# A nanobody against a STAS-like domain

The starting design was a nanobody (VHH) set against a mostly helical surface of a STAS-like domain-containing protein from Gammaproteobacteria. All structures and binding effects here were inferred by computation, not observed.

Target sequence: MDNCLISLPNEFQTLATRKTGNSARQKLLEHLSHSNKVTLDFGDSTISPSFADELIGILAKDMGFDNFKQQVRMINVSASSQAIIKHVLTQRLYSHVA

Starting nanobody, numbered sequentially along the chain: QVQLQESGGGLVQPGGSLRLSCAASGSTSGINLMGWYRQAPGKQRELVAAILRGGLTAYADSVKGRFTISRDNAKNTVYLQMNSLKPEDTAVYYCTATQFSRNRVYWGQGTQVTVSS

Folding the sequences together gives this model.
């Protein structure tokens, strides 16, 4: 199975809304259902926390982080976007109720 | 290996409903993403709906609001409730299951759904 590339800034009108994050996630899930590993190319673009949570945070929590890391690679992620992604992953994966 | 058994297809009038089921058996440990694809004659196979083990779903735009995917994780079974069926929903529907840790996707043999007056 070949890796699939999703160029986020080229394929979506904005990287700033939950609606667009949901659309990107649906495309990613379609590729994963074909046993394609997926590379997300951020193109050094600015992303919002809501987009990142919808595409990455929610997905990583549902898949489990080990599965997410194995199937999804992220490239061209600016420093500010890296911080946002780390934040949403931390909130989804490591927050719990005592 | 994983075997997938679809059931519930058939002939139905426009506006009708069908419920598809797909049970996974065999080495089912690690099945996570399950879903349904369909292929009409002369068309490419397309995703209809998918569901992750945690319940997160995806739907093709053409079926949103009419089809509902669900699963029973204890039985490794996925369901597709198809309401308000249209002639353009006519296709062979294939069940899929993905084991991410083994990078394996399994496919059922398909069940025919025909929507015709």
């Amino acid at each position: 199975m070949d890796n699939c590339l999703i160029s986020l800034p080229n394929e979506f009108q904005t990287l700033a809304t939950r609606k667009t994050g949901n659309s990107a996630r649906q495309k990613l899930l379609e590729h994963l259902s074909h046993s394609n590993k997926v590379t997300l190319d951020f193109g050094d673009s600015t992303i919002s926390p809501s987009f990142a949570d919808e595409l990455i945070g929610i997905l990583a929590k549902d898949m489990g982080f080990d599965n997410f890391k194995q199937q999804v690679r992220m490239i061209n992620v600016s420093a500010s976007s890296q911080a946002i992604i780390k934040h949403v992953l931390t909130q989804r994966l490591y927050s719990h109720v005592a | 290996q994983v075997q997938l058994q679809e059931s519930g297809g058939g002939l139905v009038q426009p506006g009708g409903s069908l419920r598809l089921s797909c049970a996974a058996s065999g080495s089912t440990s690690g099945i996570n993403l399950m879903g349904w694809y369909r292929q009409a004659p002369g068309k490419q196979r397309e995703l209809v709906a998918a569901i992750l083990r945690g319940g997160l779903t995806a739907y093709a735009d053409s079926v949103k609001g009419r089809f509902t995917i669900s699963r029973d994780n204890a039985k490794n079974t996925v369901y597709l409730q198809m309401n308000s069926l249209k002639p353009e929903d006519t296709a062979v529907y294939y069940c899929t299951a993905t084991q991410f840790s083994r990078n394996r996707v399994y496919w059922g043999q398909g069940t025919q759904v025909t929507v015709s007056s």

CDR2 made backbone hydrogen bonds to target D62, while its L52, L56 and A58 covered a patch around target L29. CDR1's L33 rested on target L32 and S33, and CDR3's F100 on target L32, M63, N67 and Q71. Framework residues Y37 and L47 met the target around E30.

Every substitution below was in the binder, and each design was built on and compared with the best so far, called the template.

## The CDR2 turn and CDR3

For L52I+G54R+F100Y, the predicted outcome was a large loss of affinity. L52 had lain against target L29, D62 and M63, and G54's backbone had bonded to target D62. Branching, charge and a hydroxyl arrived together, and no reliable complex emerged to separate their effects.

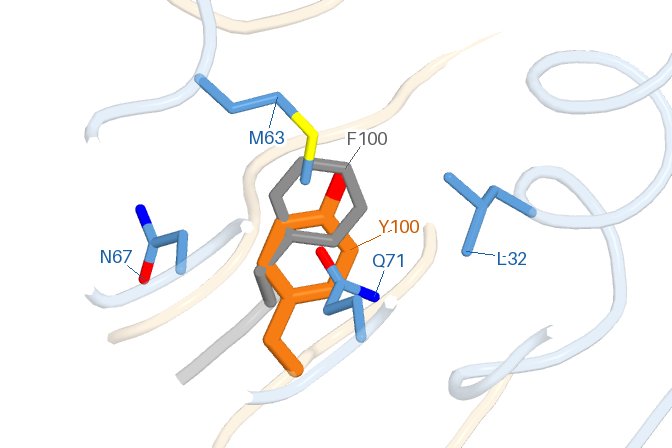
F100Y beside target L32, M63, N67 and Q71, with the old side chain gray, the new one orange and target residues blue. The close-ups each come from a single predicted structure, whose polar contacts are dashed; the text counts only contacts that most of the models share.

In mutant Y59I+F100H+S101T, predicted binding was roughly preserved. Histidine lost phenylalanine's contact with target L32 and M63 but hydrogen-bonded to target N67, perhaps trading nonpolar burial for a polar interaction. I59's backbone bonded to target Q26, and T101 made no lasting contact. The template stayed.

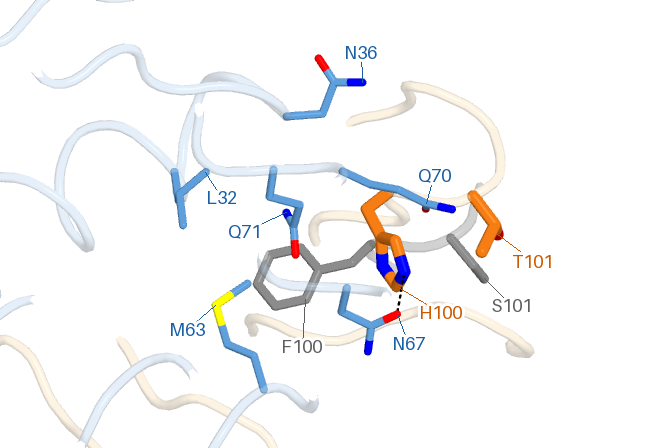
F100H+S101T near target M63, N67, Q70 and Q71.

Under G54A+Y59F+V105N, computed affinity went down. A54 kept the backbone bond to target D62 and added side-chain contact, while positions 59 and 105 still only grazed the target. These contacts did not explain the decline.

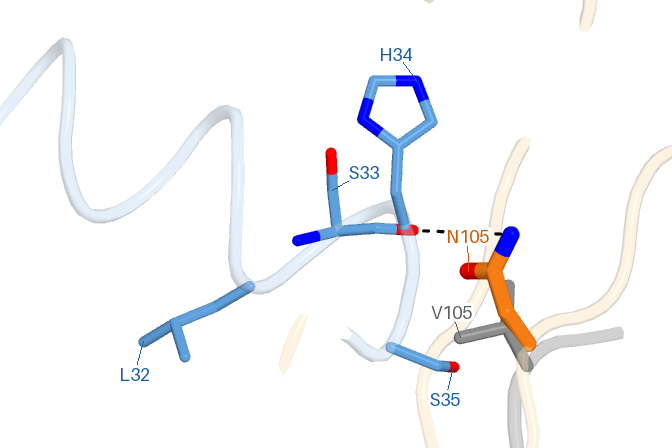
V105N near target L32, S33, H34 and S35.

L33F+L52I+F100M was a large predicted loss for binding. All the replaced residues had made nonpolar contacts, and the variant could not be placed with confidence. Staying hydrophobic was apparently insufficient when the shapes changed.

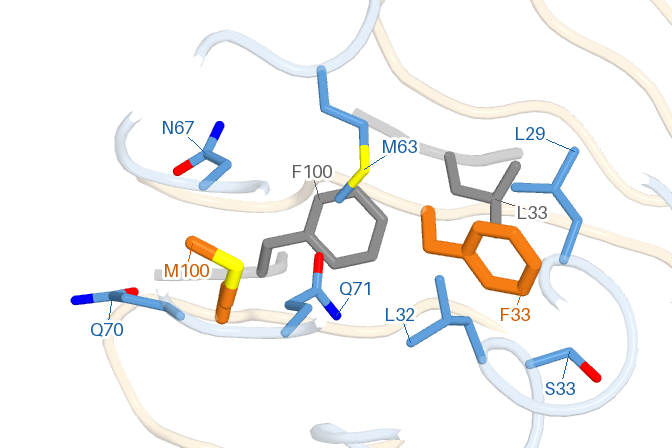
L33F+F100M with target L32, S33, M63 and Q71.

After L56V+R104A+V105I, the binder was predicted to hold the target more tightly, and this became the template. The shorter V56 gave up target I58 and L59 but kept target R25 and the backbone bond to D62. A104 brushed target N36, where arginine had found no steady partner. I105 settled against target H34 and S35, which valine had only skimmed. That extra packing may have helped, though no substitution was tested alone.

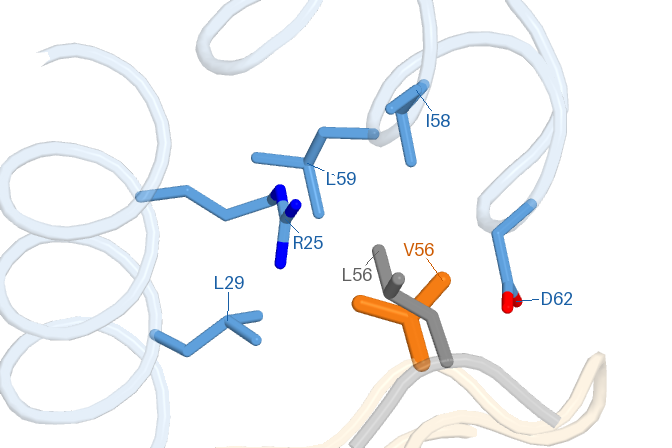
L56V among target R25, L29, I58, L59 and D62.

## Side chains around target L29, M63 and H34

The L52F+G54A+F100W variant engaged the target far less strongly in the model. It enlarged the residues facing target L29, D62 and M63, and no dependable pose resulted. Crowding was a possible cause.

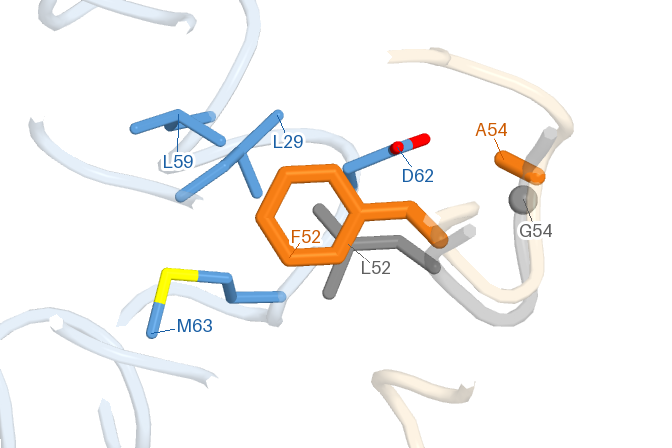
L52F+G54A near target L29, L59, D62 and M63.

L52I+A58S+F100S had a large loss of affinity as its predicted outcome. Serines replaced the methyl group on target Q26 and L29 and the ring on target M63, N67 and Q71. The reduced nonpolar surface may have mattered, as may the reshaped position 52, but the pose was too uncertain to tell.

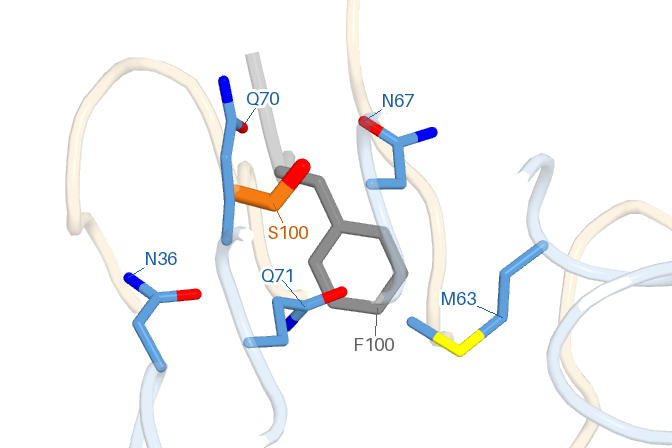
F100S beside target M63, N67 and Q71.

Mutant L52I+F100L+I105L showed greatly diminished binding in the prediction. I52 kept target D62 but lost L29 and M63, L100 also lost target M63, and L105 merely skimmed target S33 and H34. Leucine and isoleucine share a formula but branch at different carbons, so they fill different spaces. The thinner packing offered a plausible explanation.

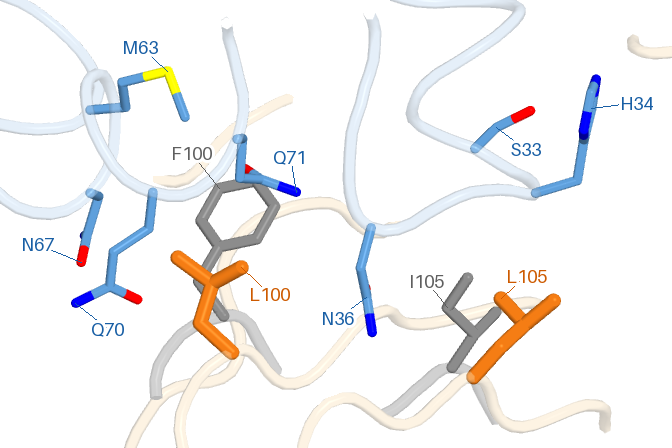
F100L+I105L near target S33, H34, N67 and Q71.

Under L33S+G55A+I105F, expected affinity fell steeply. Serine shrank the side chain on target L32 and S33, alanine restricted a backbone bonded to target D62, and phenylalanine added bulk by target H34. Without a credible pose, the cause stayed unresolved.

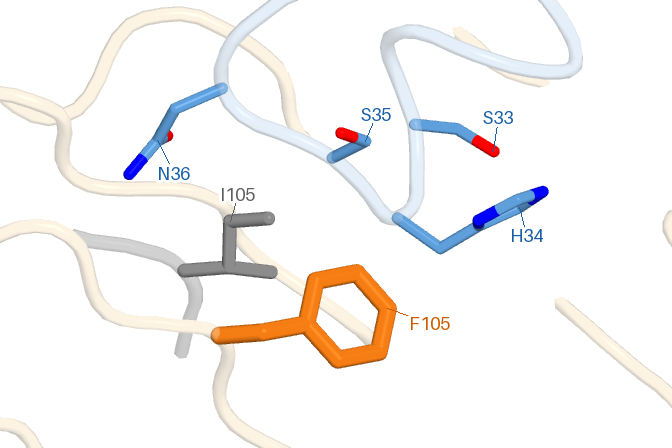
I105F near target S33, H34, S35 and N36.

L33P+Y59F+F100L was computed to be a severe loss for binding, with no trustworthy placement. Proline may have distorted CDR1 over target L32 and S33, and leucine again replaced the ring on target M63. Y59 had bonded to target Q26 through its backbone, which needed no hydroxyl.

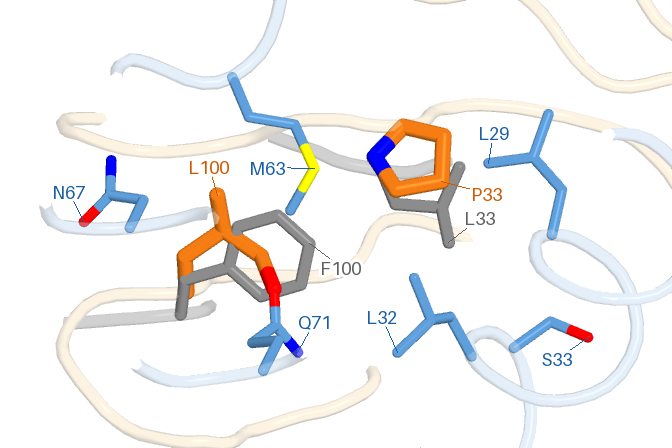
L33P+F100L with target L32, S33, M63 and Q71.

After L52F+G54A+A58E, the modelled binder held on far more loosely, and its position was uncertain. Besides repeating the enlargements by target D62, it put a carboxylate where alanine had met target Q26 and L29. Burying that charge near target E30 could have been costly.

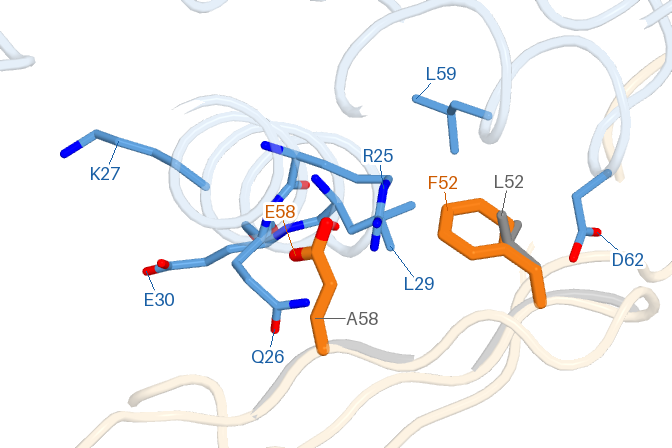
L52F+A58E laid onto the template's pose, near target Q26, L29, E30 and D62.

## The rim and the CDR2 backbone

The N32Q+T57A+S101R variant was predicted to engage the target more strongly and became the template. Q32 grazed target D62, M63 and N67 just as asparagine had, and A57 kept threonine's backbone bond to target Q26. R101 reached lightly toward target N67 and Q70. Such small contact changes left the gain unexplained.

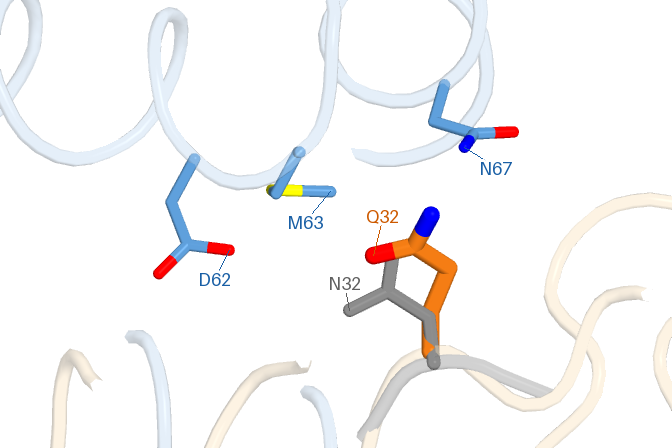
N32Q near target D62, M63 and N67.

For L52Q+G54K+A57R, the prediction was a large loss of affinity, with no reliable complex. Glutamine put a polar amide where leucine had covered target L29 and M63. Long cationic side chains also replaced small residues that had bonded through their backbones, and having acidic target D62 nearby did not rescue the design.

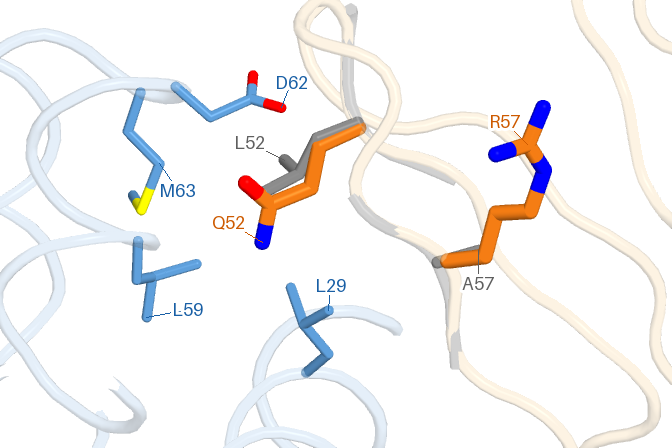
L52Q+A57R laid onto the template's pose, near target L29, L59, D62 and M63.

In mutant L33F+V56K+I105L, computed binding was sharply diminished and the pose was in doubt. V56 had touched target R25 as well as D62, so lysine risked repulsion alongside attraction. The ring by target L32 and the altered branching by target H34 were also possible causes.

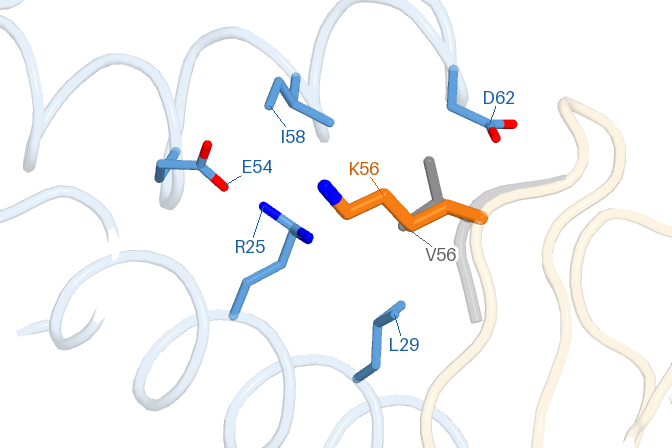
V56K laid onto the template's pose, near target R25, I58 and D62.

Under L52F+A58E+I105R, predicted affinity dropped heavily. The substitutions flanking target L29 recurred, now with glycine intact at 54, and arginine replaced the nonpolar contact with target H34. No convincing pose showed which was responsible.

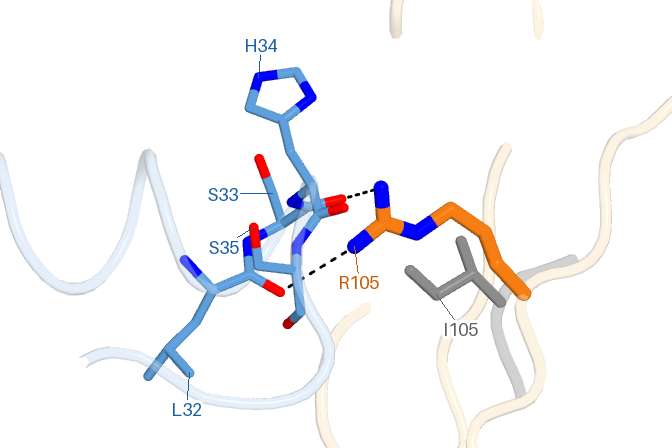
I105R near target L32, S33, H34 and S35.

## CDR1 and the stretch from target L29 to S35

Q32N+L33I+Q99V was a predicted gain for binding and became the template. I33 kept target L32 and S33 and also reached L29. The restored N32 only brushed target N67, and position 99 remained without steady contact. Meanwhile, binder T98 bonded to the backbone of target S33 and packed against target S33 and S35. Isoleucine's branching may have fitted this surface better, although it was not tested alone.

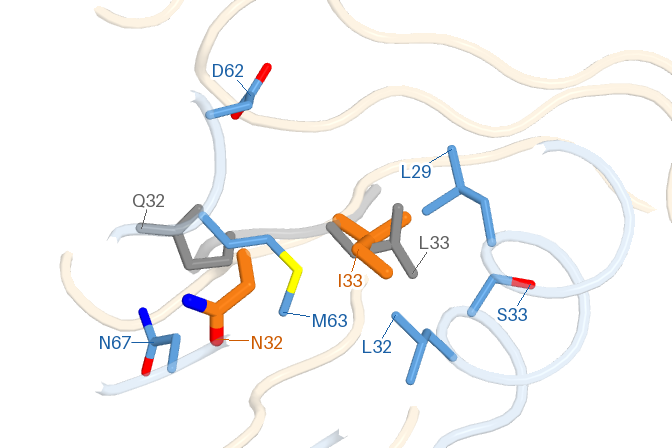
Q32N+L33I with target L29, L32, S33 and N67.

After I33L+A58L+N103L, the binder was expected to hold the target far more loosely. L33 lost target L29 and L32, and L58 lost target Q26. The backbone bonds from binder A57 and Y59 to target Q26 also vanished, suggesting that the bulkier L58 pushed that strand away. L103 kept its backbone bond to target S35 and added contact with target K37, which did not compensate.

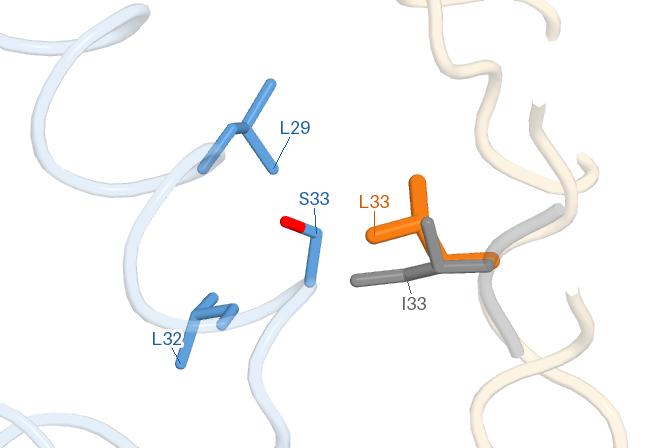
I33L beside target L29, L32 and S33.

## The assembled interface

The best design overall came from Q32N+L33I+Q99V. Relative to the start, it carried L33I+L56V+T57A+Q99V+S101R+R104A+V105I. Its complex was modelled with confidence, and its predicted binding was far better than the starting design's.

Final nanobody: QVQLQESGGGLVQPGGSLRLSCAASGSTSGINIMGWYRQAPGKQRELVAAILRGGVAAYADSVKGRFTISRDNAKNTVYLQMNSLKPEDTAVYYCTATVFRRNAIYWGQGTQVTVSS

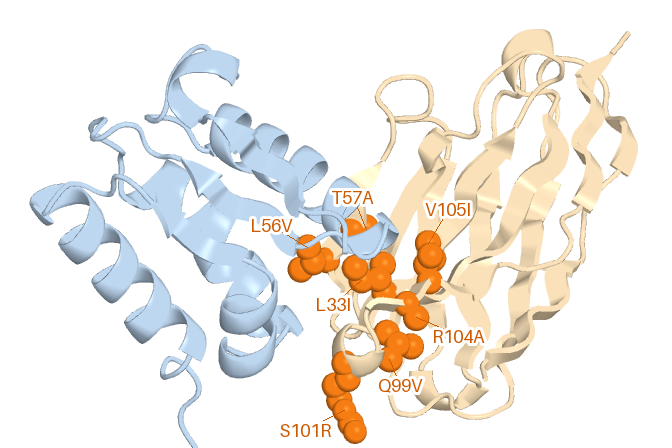
The whole final complex, with the target pale blue, the binder pale orange and side chains that differ from the start as orange spheres.

The predictions favored closely fitted nonpolar side chains: binder I33 on target L29, L32 and S33, L52 on target L29 and M63, and a small A58 by target Q26. At the edges, they favored V56 by target R25 and I105 by target S35. Position 100 appeared to suit a medium-sized ring against target N67 and Q71, with phenylalanine retained and histidine tolerated in one combination.

The favored polar contacts came largely from the binder's backbone: G54, G55 and V56 to target D62, A57 and Y59 to target Q26, and N103 and A104 to target S35. Binder Y37 and T98 added hydrogen bonds to target S33.

Every design that replaced L52, G54, G55 or A58 was predicted to bind worse, as were those with phenylalanine, serine or proline at 33, lysine at 56, or a replacement for I105. Because substitutions always came in groups, these were warnings rather than isolated effects. Overall, the predictions favored keeping the CDR2 glycines and avoiding extra bulk or charge around target L29 and D62.